Interviewer: What is the target, and where does the binder sit?

Designer: It is a metal-dependent phosphoesterase from Bacteroidia, or possibly one domain of it. The binder, a nanobody, covers a site made mostly of loops, mixing hydrophobic and charged side chains. All structures here are computer models, and the effects on binding are predicted from them, not measured.

Interviewer: The target sequence is: MQWFRADLHIHTVLSPCGDLEMSPERIVEEALRNELDVIAITDHNSTKQAPEVMALGREKGLLVLGGAEINTQEEVHCVALFEELVQLANFQDYLDAHLPGILNKPDLFGHQVWVNRNEEIMGEEQRLLWSALDQHLEEVSEKVRQLRGLFFPAHIDRPVNGLLRQLGFVPEQLQADALEVCQYSSEWEDDYSDLSEKFAIISNSDAHTLDQIGQRYTMLWMEDLTFCEIRLALSGQKGRKAKPMSR

The starting nanobody, our first baseline, is: QVQLQESGGGLVQPGSSLRLSCAASGFTSFIFYMHWVRQAPGKGPEWVSSIYVLEGYTNYATSVKGRFSISRDNPSKTLYLQMNSLRPEDSAVYYCAAKVAERRGGLPYLSYYRGQGTQVTVSS

The predicted pose of the binder on its target:
């Protein structure tokens, strides 16, 4: 058992609000500079940038999970993470089927491109990635479970798109591997002890600029740096655990 | 300075109609998406209906489809919800909300605004 440092919520140049410098090589370099052991690429409603970062991570000794930050019909943000490219591709098909046909307007929202390691454009998403899917929070959770991914509501305490602000409570039927919190404190624990008893509480950067990577992170107590061990750490099984941290 | 103000709620009998209005004021950036959310006592918020402002694309929750109609008067920046065939389960506080595309340092930002709500009560 040892501690690993995780930042499981990072946007790239693909996201409308992502800094243009959030390219595959720059993200991997910054993650390593901050001594992160694992990161996740989670652009708004798209998985398409993740494969390039996953490949670079493998070359540099950084575990990179692919996924997305989904905006549900209720306007709640949640994160889905997957270990392998096949799961990621299947989830991308799900996103493509449920993202509404509202076209991007680059003059208003910026371009939505993903790039290779040489920063050459590989493609462009024509539909507005800030749109809400036509799927509810629990439907997204079920789809991620069917694909054997990890699922957690994002920044649940944030005024915009946070689960607690949008819904006022965590639905009892919701299947989640963790809850992500922006402002974790002893006061948060006192106010929400019931949630901490049911779910692992994690923190991540939600980075849109390079300097944000690793500023909030999660410590994972586990045997090895694998997707299976991360699942055990988030579920608190077999002596594994997770602890939210900030710099 | 930025404000969303709902109006048009009230107490009505089942089967009646109401029209809710939401006035937007003080917005200098482009509002690209608006929606209605309702919250009944002891329940979480429920998304009701949405509209994409430029495209006029609308969507509805299954519970209200066919009975409610969302629209927007773009010149006045007023959002409407026409509620027909009202049922007791439609009783809730109805909130108007808007998503706004803003720019800070050349990067697009998403801002979200929600009004104070208007009460709709359907009972005999």
């Amino acid at each position: 058992m040892q501690w690993f440092r995780a930042d499981l919520h990072i946007h790239t140049v693909l996201s409308p609000c992502g800094d243009l410098e959030m390219s595959p090589e720059r993200i991997v370099e910054e993650a390593l500079r901050n001594e992160l052991d694992v990161i996740a690429i989670t652009d708004h409603n798209s998985t398409k940038q993740a494969p390039e970062v996953m490949a670079l991570g493998r070359e540099k000794g950084l575990l990179v999970l692919g996924g997305a930050e989904i905006n549900t019909q209720e306007e709640v943000h949640c994160v889905a993470l997957f270990e392998e490219l096949v799961q990621l591709a299947n989830f991308q098909d799900y996103l493509d089927a449920h993202l509404p046909g509202i076209l991007n307007k680059p003059d208003l929202f910026g371009h939505q491109v993903w790039v290779n390691r040489n920063e050459e454009i590989m493609g462009e998403e024509q539909r507005l990635l800030w749109s809400a899917l036509d799927q509810h929070l629990e439907e997204v959770s079920e789809k991620v479970r069917q694909l054997r991914g990890l699922f957690f509501p994002a920044h649940i305490d944030r005024p915009v798109n946070g689960l607690l602000r949008q819904l006022g409570f965590v639905p009892e039927q919701l299947q989640a591997d963790a809850l992500e919190v922006c402002q974790y404190s002893s006061e948060w624990e006192d106010d929400y002890s019931d949630l901490s008893e049911k779910f692992a509480i994690i923190s991540n950067s939600d980075a849109h600029t390079l300097d944000q990577i690793g500023q909030r992170y999660t410590m994972l107590w586990m045997e090895d740096l694998t997707f299976c061990e991360i699942r055990l750490a988030l579920s608190g099984q077999k002596g594994r655990k997770a602890k939210p941290m900030s710099r | 300075q930025v404000q969303l103000q709902e109006s048009g709620g009230g107490l009505v009998q089942p089967g009646s109609s109401l029209r809710l209005s939401c006035a937007a004021s003080g917005f200098t950036s482009f509002i690209f998406y608006m929606h209605w959310v309702r919250q009944a006592p002891g329940k979480g918020p429920e998304w009701v209906s949405s509209i994409y402002v430029l495209e006029g694309y609308t969507n509805y929750a299954t519970s209200v489809k066919g009975r409610f109609s969302i629209s927007r008067d773009n010149p006045s920046k007023t959002l409407y919800l026409q509620m027909n065939s009202l049922r007791p389960e439609d009783s809730a506080v109805y909130y108007c909300a808007a998503k706004v595309a803003e720019r800070r340092g050349g990067l697009p930002y998403l801002s979200y605004y929600r009004g104070q709500g208007t009460q709709v009560t359907v009972s005999s």

Numbering is sequential along each chain, not by an antibody scheme. What does Ala101→Val in CDR3 do?

Designer: The calculation favors it, and it becomes the baseline. Both side chains rest against target Phe109, but valine's extra methyl groups probably cover the ring better. Elsewhere, binder Asn59 gains a hydrogen bond to target Gln73.

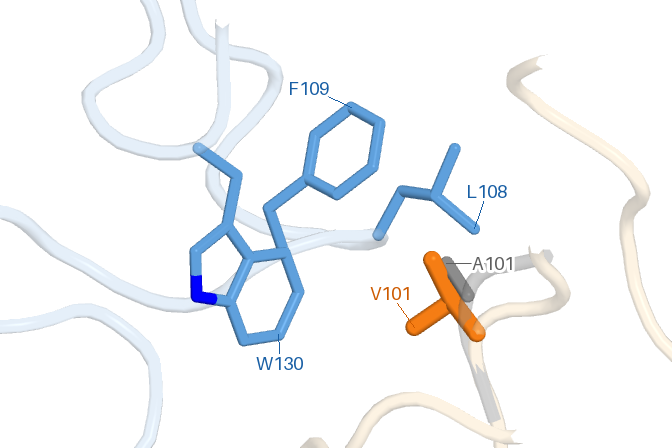
Ala101→Val beside target Leu108, Phe109 and Trp130, with the old side chain gray, the new orange and target residues blue. Throughout, dashed lines are the polar contacts of just the one model drawn; a bond that most other predictions lack is treated as absent in the text.

Interviewer: And Leu110→Arg, also in CDR3?

Designer: It makes little difference, so leucine stays. Arginine keeps the contact with target Trp130, presumably through its hydrocarbon stem, but brings a positive charge near target Arg158. Binder Arg103 also loses its hydrogen bond to the target backbone.

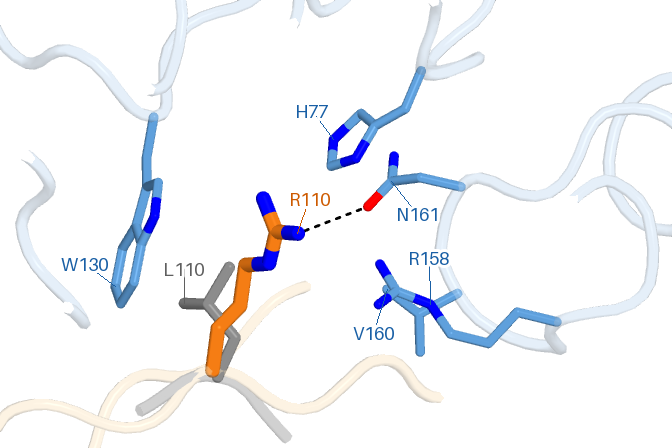
Leu110→Arg with target Trp130, Arg158 and Val160.

Interviewer: What about Val101→Phe, Pro108→Phe and Tyr109→Ile together in that loop?

Designer: This variant is disfavored. In the baseline, Val101 and Pro108 meet target Phe109, while Tyr109 grazes target Trp130. The variant cannot be placed reliably, so crowding by the new rings is only a guess, and no single mutation can be blamed.

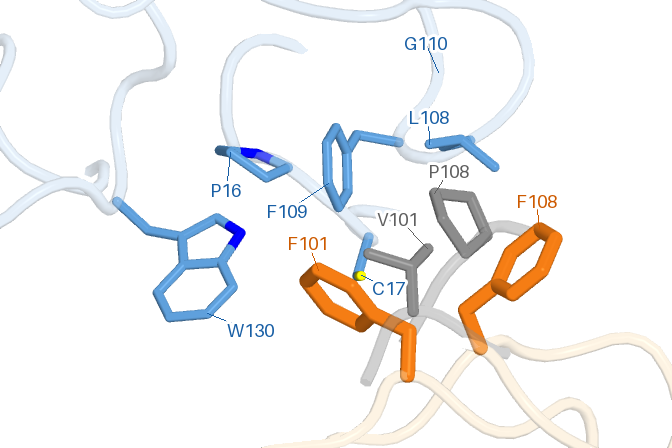
Val101→Phe and Pro108→Phe with target Cys17, Phe109 and Trp130.

Interviewer: How does Arg103→Ile in CDR3 fare?

Designer: The calculation strongly disfavors it. Arginine hydrogen-bonds to the backbone of target Asp107. A short, nonpolar side chain plausibly cannot take over that role, though the variant's structure is too uncertain to confirm this.

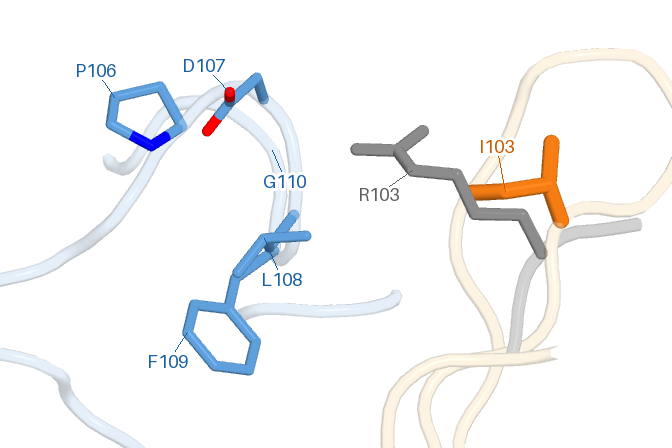
Arg103→Ile with target Pro106, Asp107 and Leu108.

Interviewer: And Tyr112→Trp, further along CDR3?

Designer: The result is about level, and tyrosine stays. Either ring lies against target Val160, and that small side chain may offer a larger ring nothing more to cover.

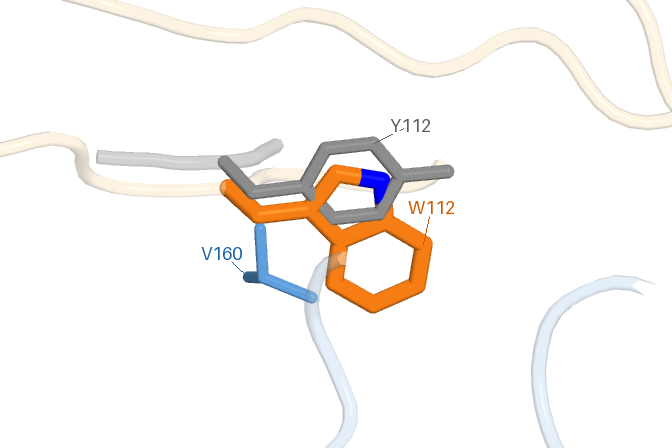
Tyr112→Trp with target Val160.

Interviewer: Suppose Phe30→Met in CDR1 comes with Arg103→Phe and Leu107→Thr in CDR3?

Designer: That combination is disfavored. The original residues contact target Leu108, the Asp107 backbone and Asp19, respectively. There is no dependable model of their replacements. Losing arginine again is suggestive, but the other mutations could contribute.

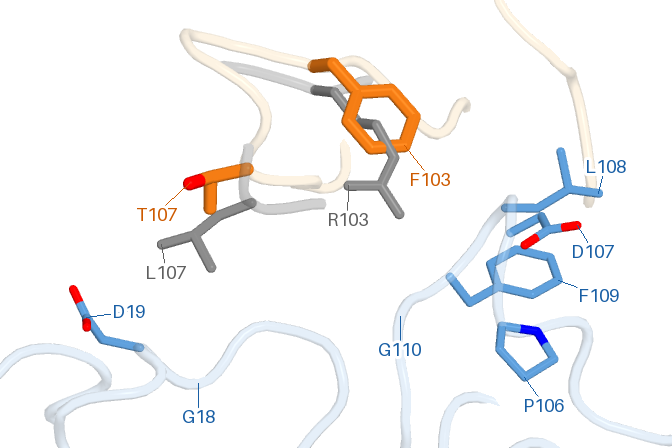
Arg103→Phe and Leu107→Thr with target Asp19, Asp107 and Leu108.

Interviewer: What happens with Leu110→Pro in CDR3?

Designer: Proline is favored and joins Val101 in the baseline. Like leucine, it sits against target Trp130. Binder Lys99 gains a hydrogen bond to that residue's backbone, and binder Val101 and Pro45 reach target Leu108 and Leu167, although some contacts with target Gln73 and Glu74 go. Proline restricts the backbone and may hold the loop in a suitable shape.

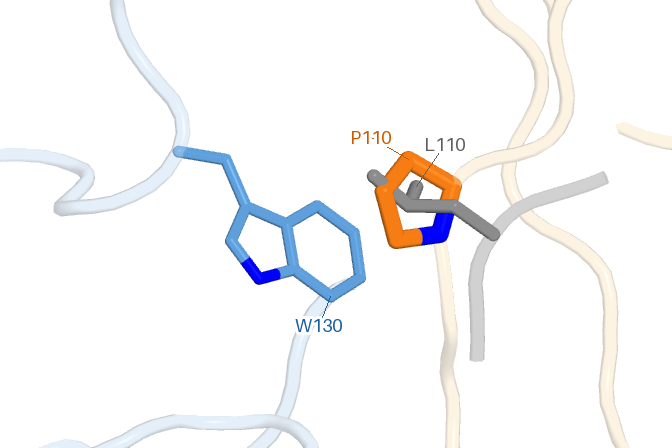
Leu110→Pro with target Trp130.

Interviewer: In CDR2, what does Tyr52→Met do?

Designer: It is heavily disfavored. Tyrosine touches target Ile102 and Ser131 and hydrogen-bonds to the backbone of Ala132. Methionine retains only Ile102, suggesting that a flexible chain fills this space less well than the ring.

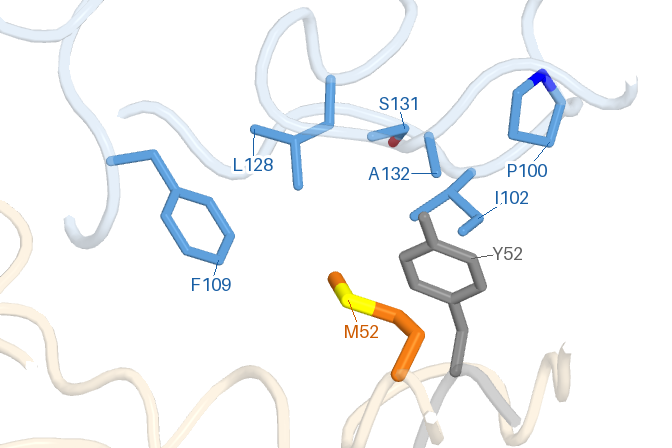
Tyr52→Met with target Ile102, Ser131 and Ala132.

Interviewer: And nearby Glu55→Gly?

Designer: The calculation is roughly indifferent, so glutamate remains. Glycine gives up the contact with target Ile102, which binder Tyr33 picks up. Binder Tyr52 loses its contacts with target Ser131 and Ala132 here too, so those losses alone may not explain the methionine result.

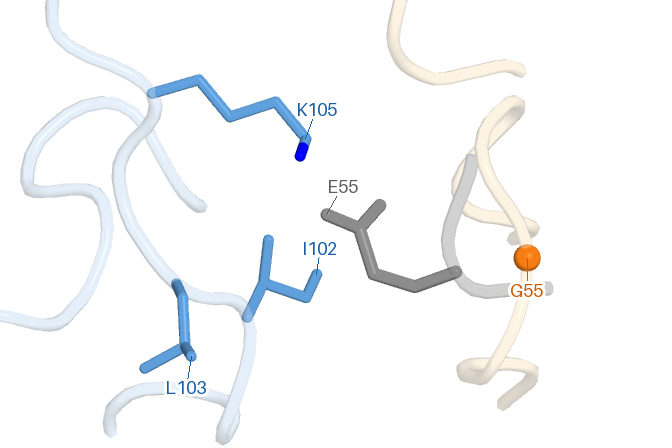
Glu55→Gly with target Ile102, Leu103 and Lys105.

Interviewer: How about Phe32→Val and His35→Tyr in CDR1, plus Tyr112→Val in CDR3?

Designer: Together they are strongly disfavored. Phe32 spans target Phe109, Leu128 and Trp130, whereas valine reaches only Phe109. Binder positions 35 and 112 still meet target Glu75 and Val160. Reduced hydrophobic coverage at 32 is a plausible cause, but it is not isolated.

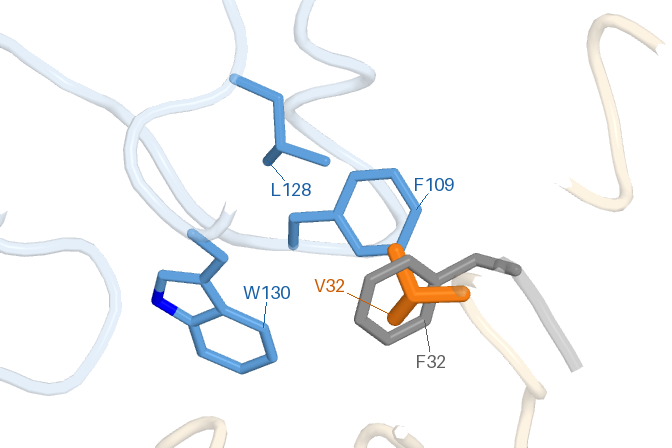
Phe32→Val with target Phe109, Leu128 and Trp130.

Interviewer: What comes of Lys99→Leu in CDR3?

Designer: The calculation disfavors it by a wide margin. Lysine forms a salt bridge with target Glu75 and a hydrogen bond to the backbone of target Trp130. Leucine makes no lasting contact, and probably leaves that carboxylate short of a partner in this setting.

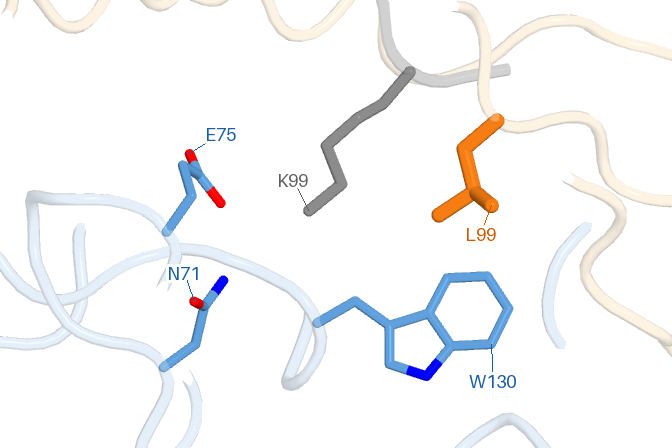
Lys99→Leu with target Asn71, Glu75 and Trp130.

Interviewer: And Tyr33→Leu in CDR1, with Lys99→Leu and Val100→Thr in CDR3?

Designer: This variant is strongly favored, and all three mutations enter the baseline. Tyr33 hydrogen-bonds to target Glu75, while Leu33 only brushes it. Leu99 now reaches target Val160, and neither valine nor threonine at 100 makes steady contact. In the framework, Pro45 trades target Leu167 for Arg165 and a backbone-to-backbone hydrogen bond with Gly168, while binder Trp47 gains target Glu74.

The nanobody may settle differently, giving Leu99 a hydrophobic partner. Its effect evidently depends on the accompanying mutations, whose shares cannot be separated.

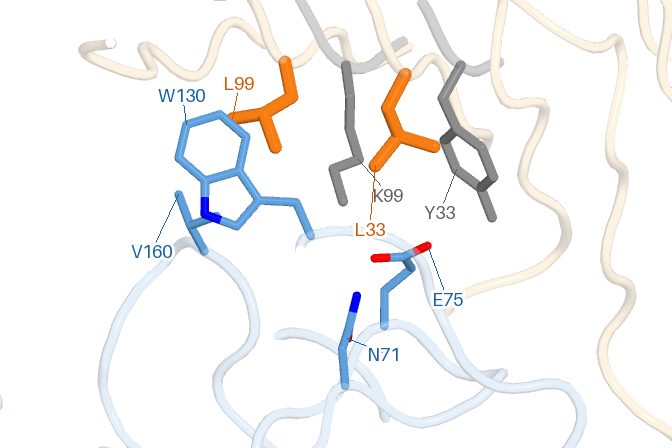
Tyr33→Leu and Lys99→Leu with target Glu75, Trp130 and Val160.

Interviewer: What about Leu33→Ile, Glu55→Asn and Tyr112→Leu, one in each CDR?

Designer: They are neither favored nor disfavored, and the baseline stands. Position 33 still skims target Glu75, 55 touches target Ile102, and 112 meets target Val160. Added contacts from binder His35 and Leu54 bring no evident net benefit.

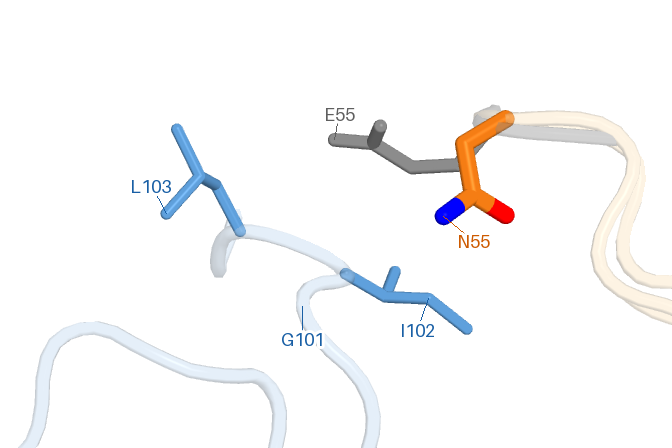
Glu55→Asn with target Gly101, Ile102 and Leu103.

Interviewer: And Leu54→Ile in CDR2?

Designer: It is essentially a tie, so leucine is kept. Both isomers lie against target Lys105 and Phe109, which suggests that the position of the branch matters little here.

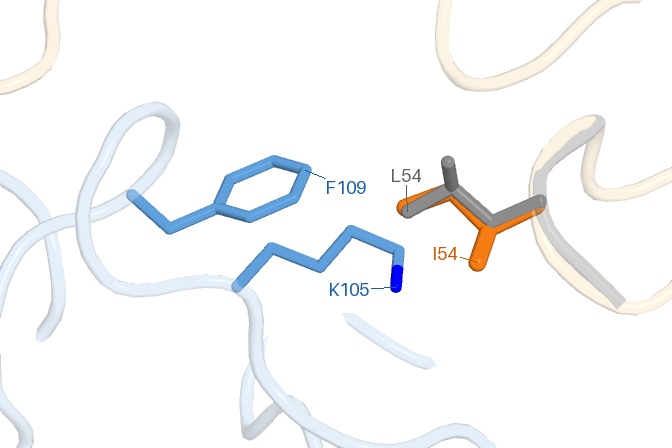
Leu54→Ile with target Lys105 and Phe109.

Interviewer: Which design comes out best overall?

Designer: The one carrying Tyr33→Leu, Lys99→Leu, Val100→Thr, Ala101→Val and Leu110→Pro. The calculation greatly favors it over the start, and its interface is modelled with confidence.

Its sequence is: QVQLQESGGGLVQPGSSLRLSCAASGFTSFIFLMHWVRQAPGKGPEWVSSIYVLEGYTNYATSVKGRFSISRDNPSKTLYLQMNSLRPEDSAVYYCAALTVERRGGLPYPSYYRGQGTQVTVSS

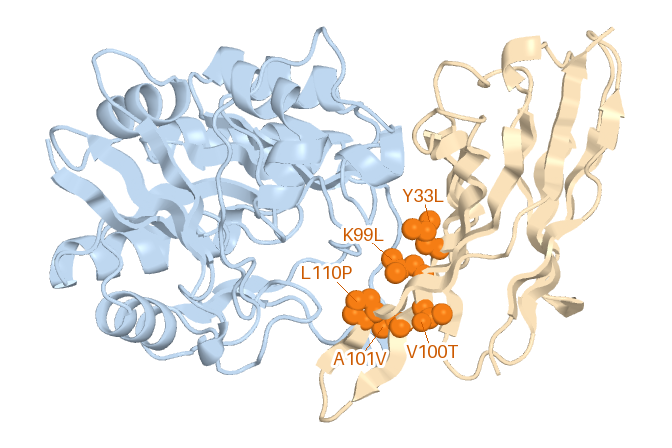
The final complex, with the target pale blue, the binder pale orange and side chains that differ from the start as orange spheres.

Interviewer: So what does this target want from a binder?

Designer: The predictions favor hydrophobic cover over target Leu108, Phe109 and Trp130, supplied by aromatic Phe30 and Phe32 and compact Val101, Pro108 and Pro110. They also favor binder Tyr52 beside target Ile102, and binder Arg103 within hydrogen-bonding reach of the target backbone around Pro106 and Asp107. Binder Leu33, Leu99 and Thr100 are favored as a set, with framework Pro45 and Trp47 making backbone hydrogen bonds to the target. Binder positions 54, 55 and 112 appear more tolerant.

They argue against replacing Arg103 with a hydrophobic residue, swapping Tyr52 for methionine, or introducing Leu99 alone. The combinations that put large rings at 101 and 108 or shrink Phe32 are also best avoided.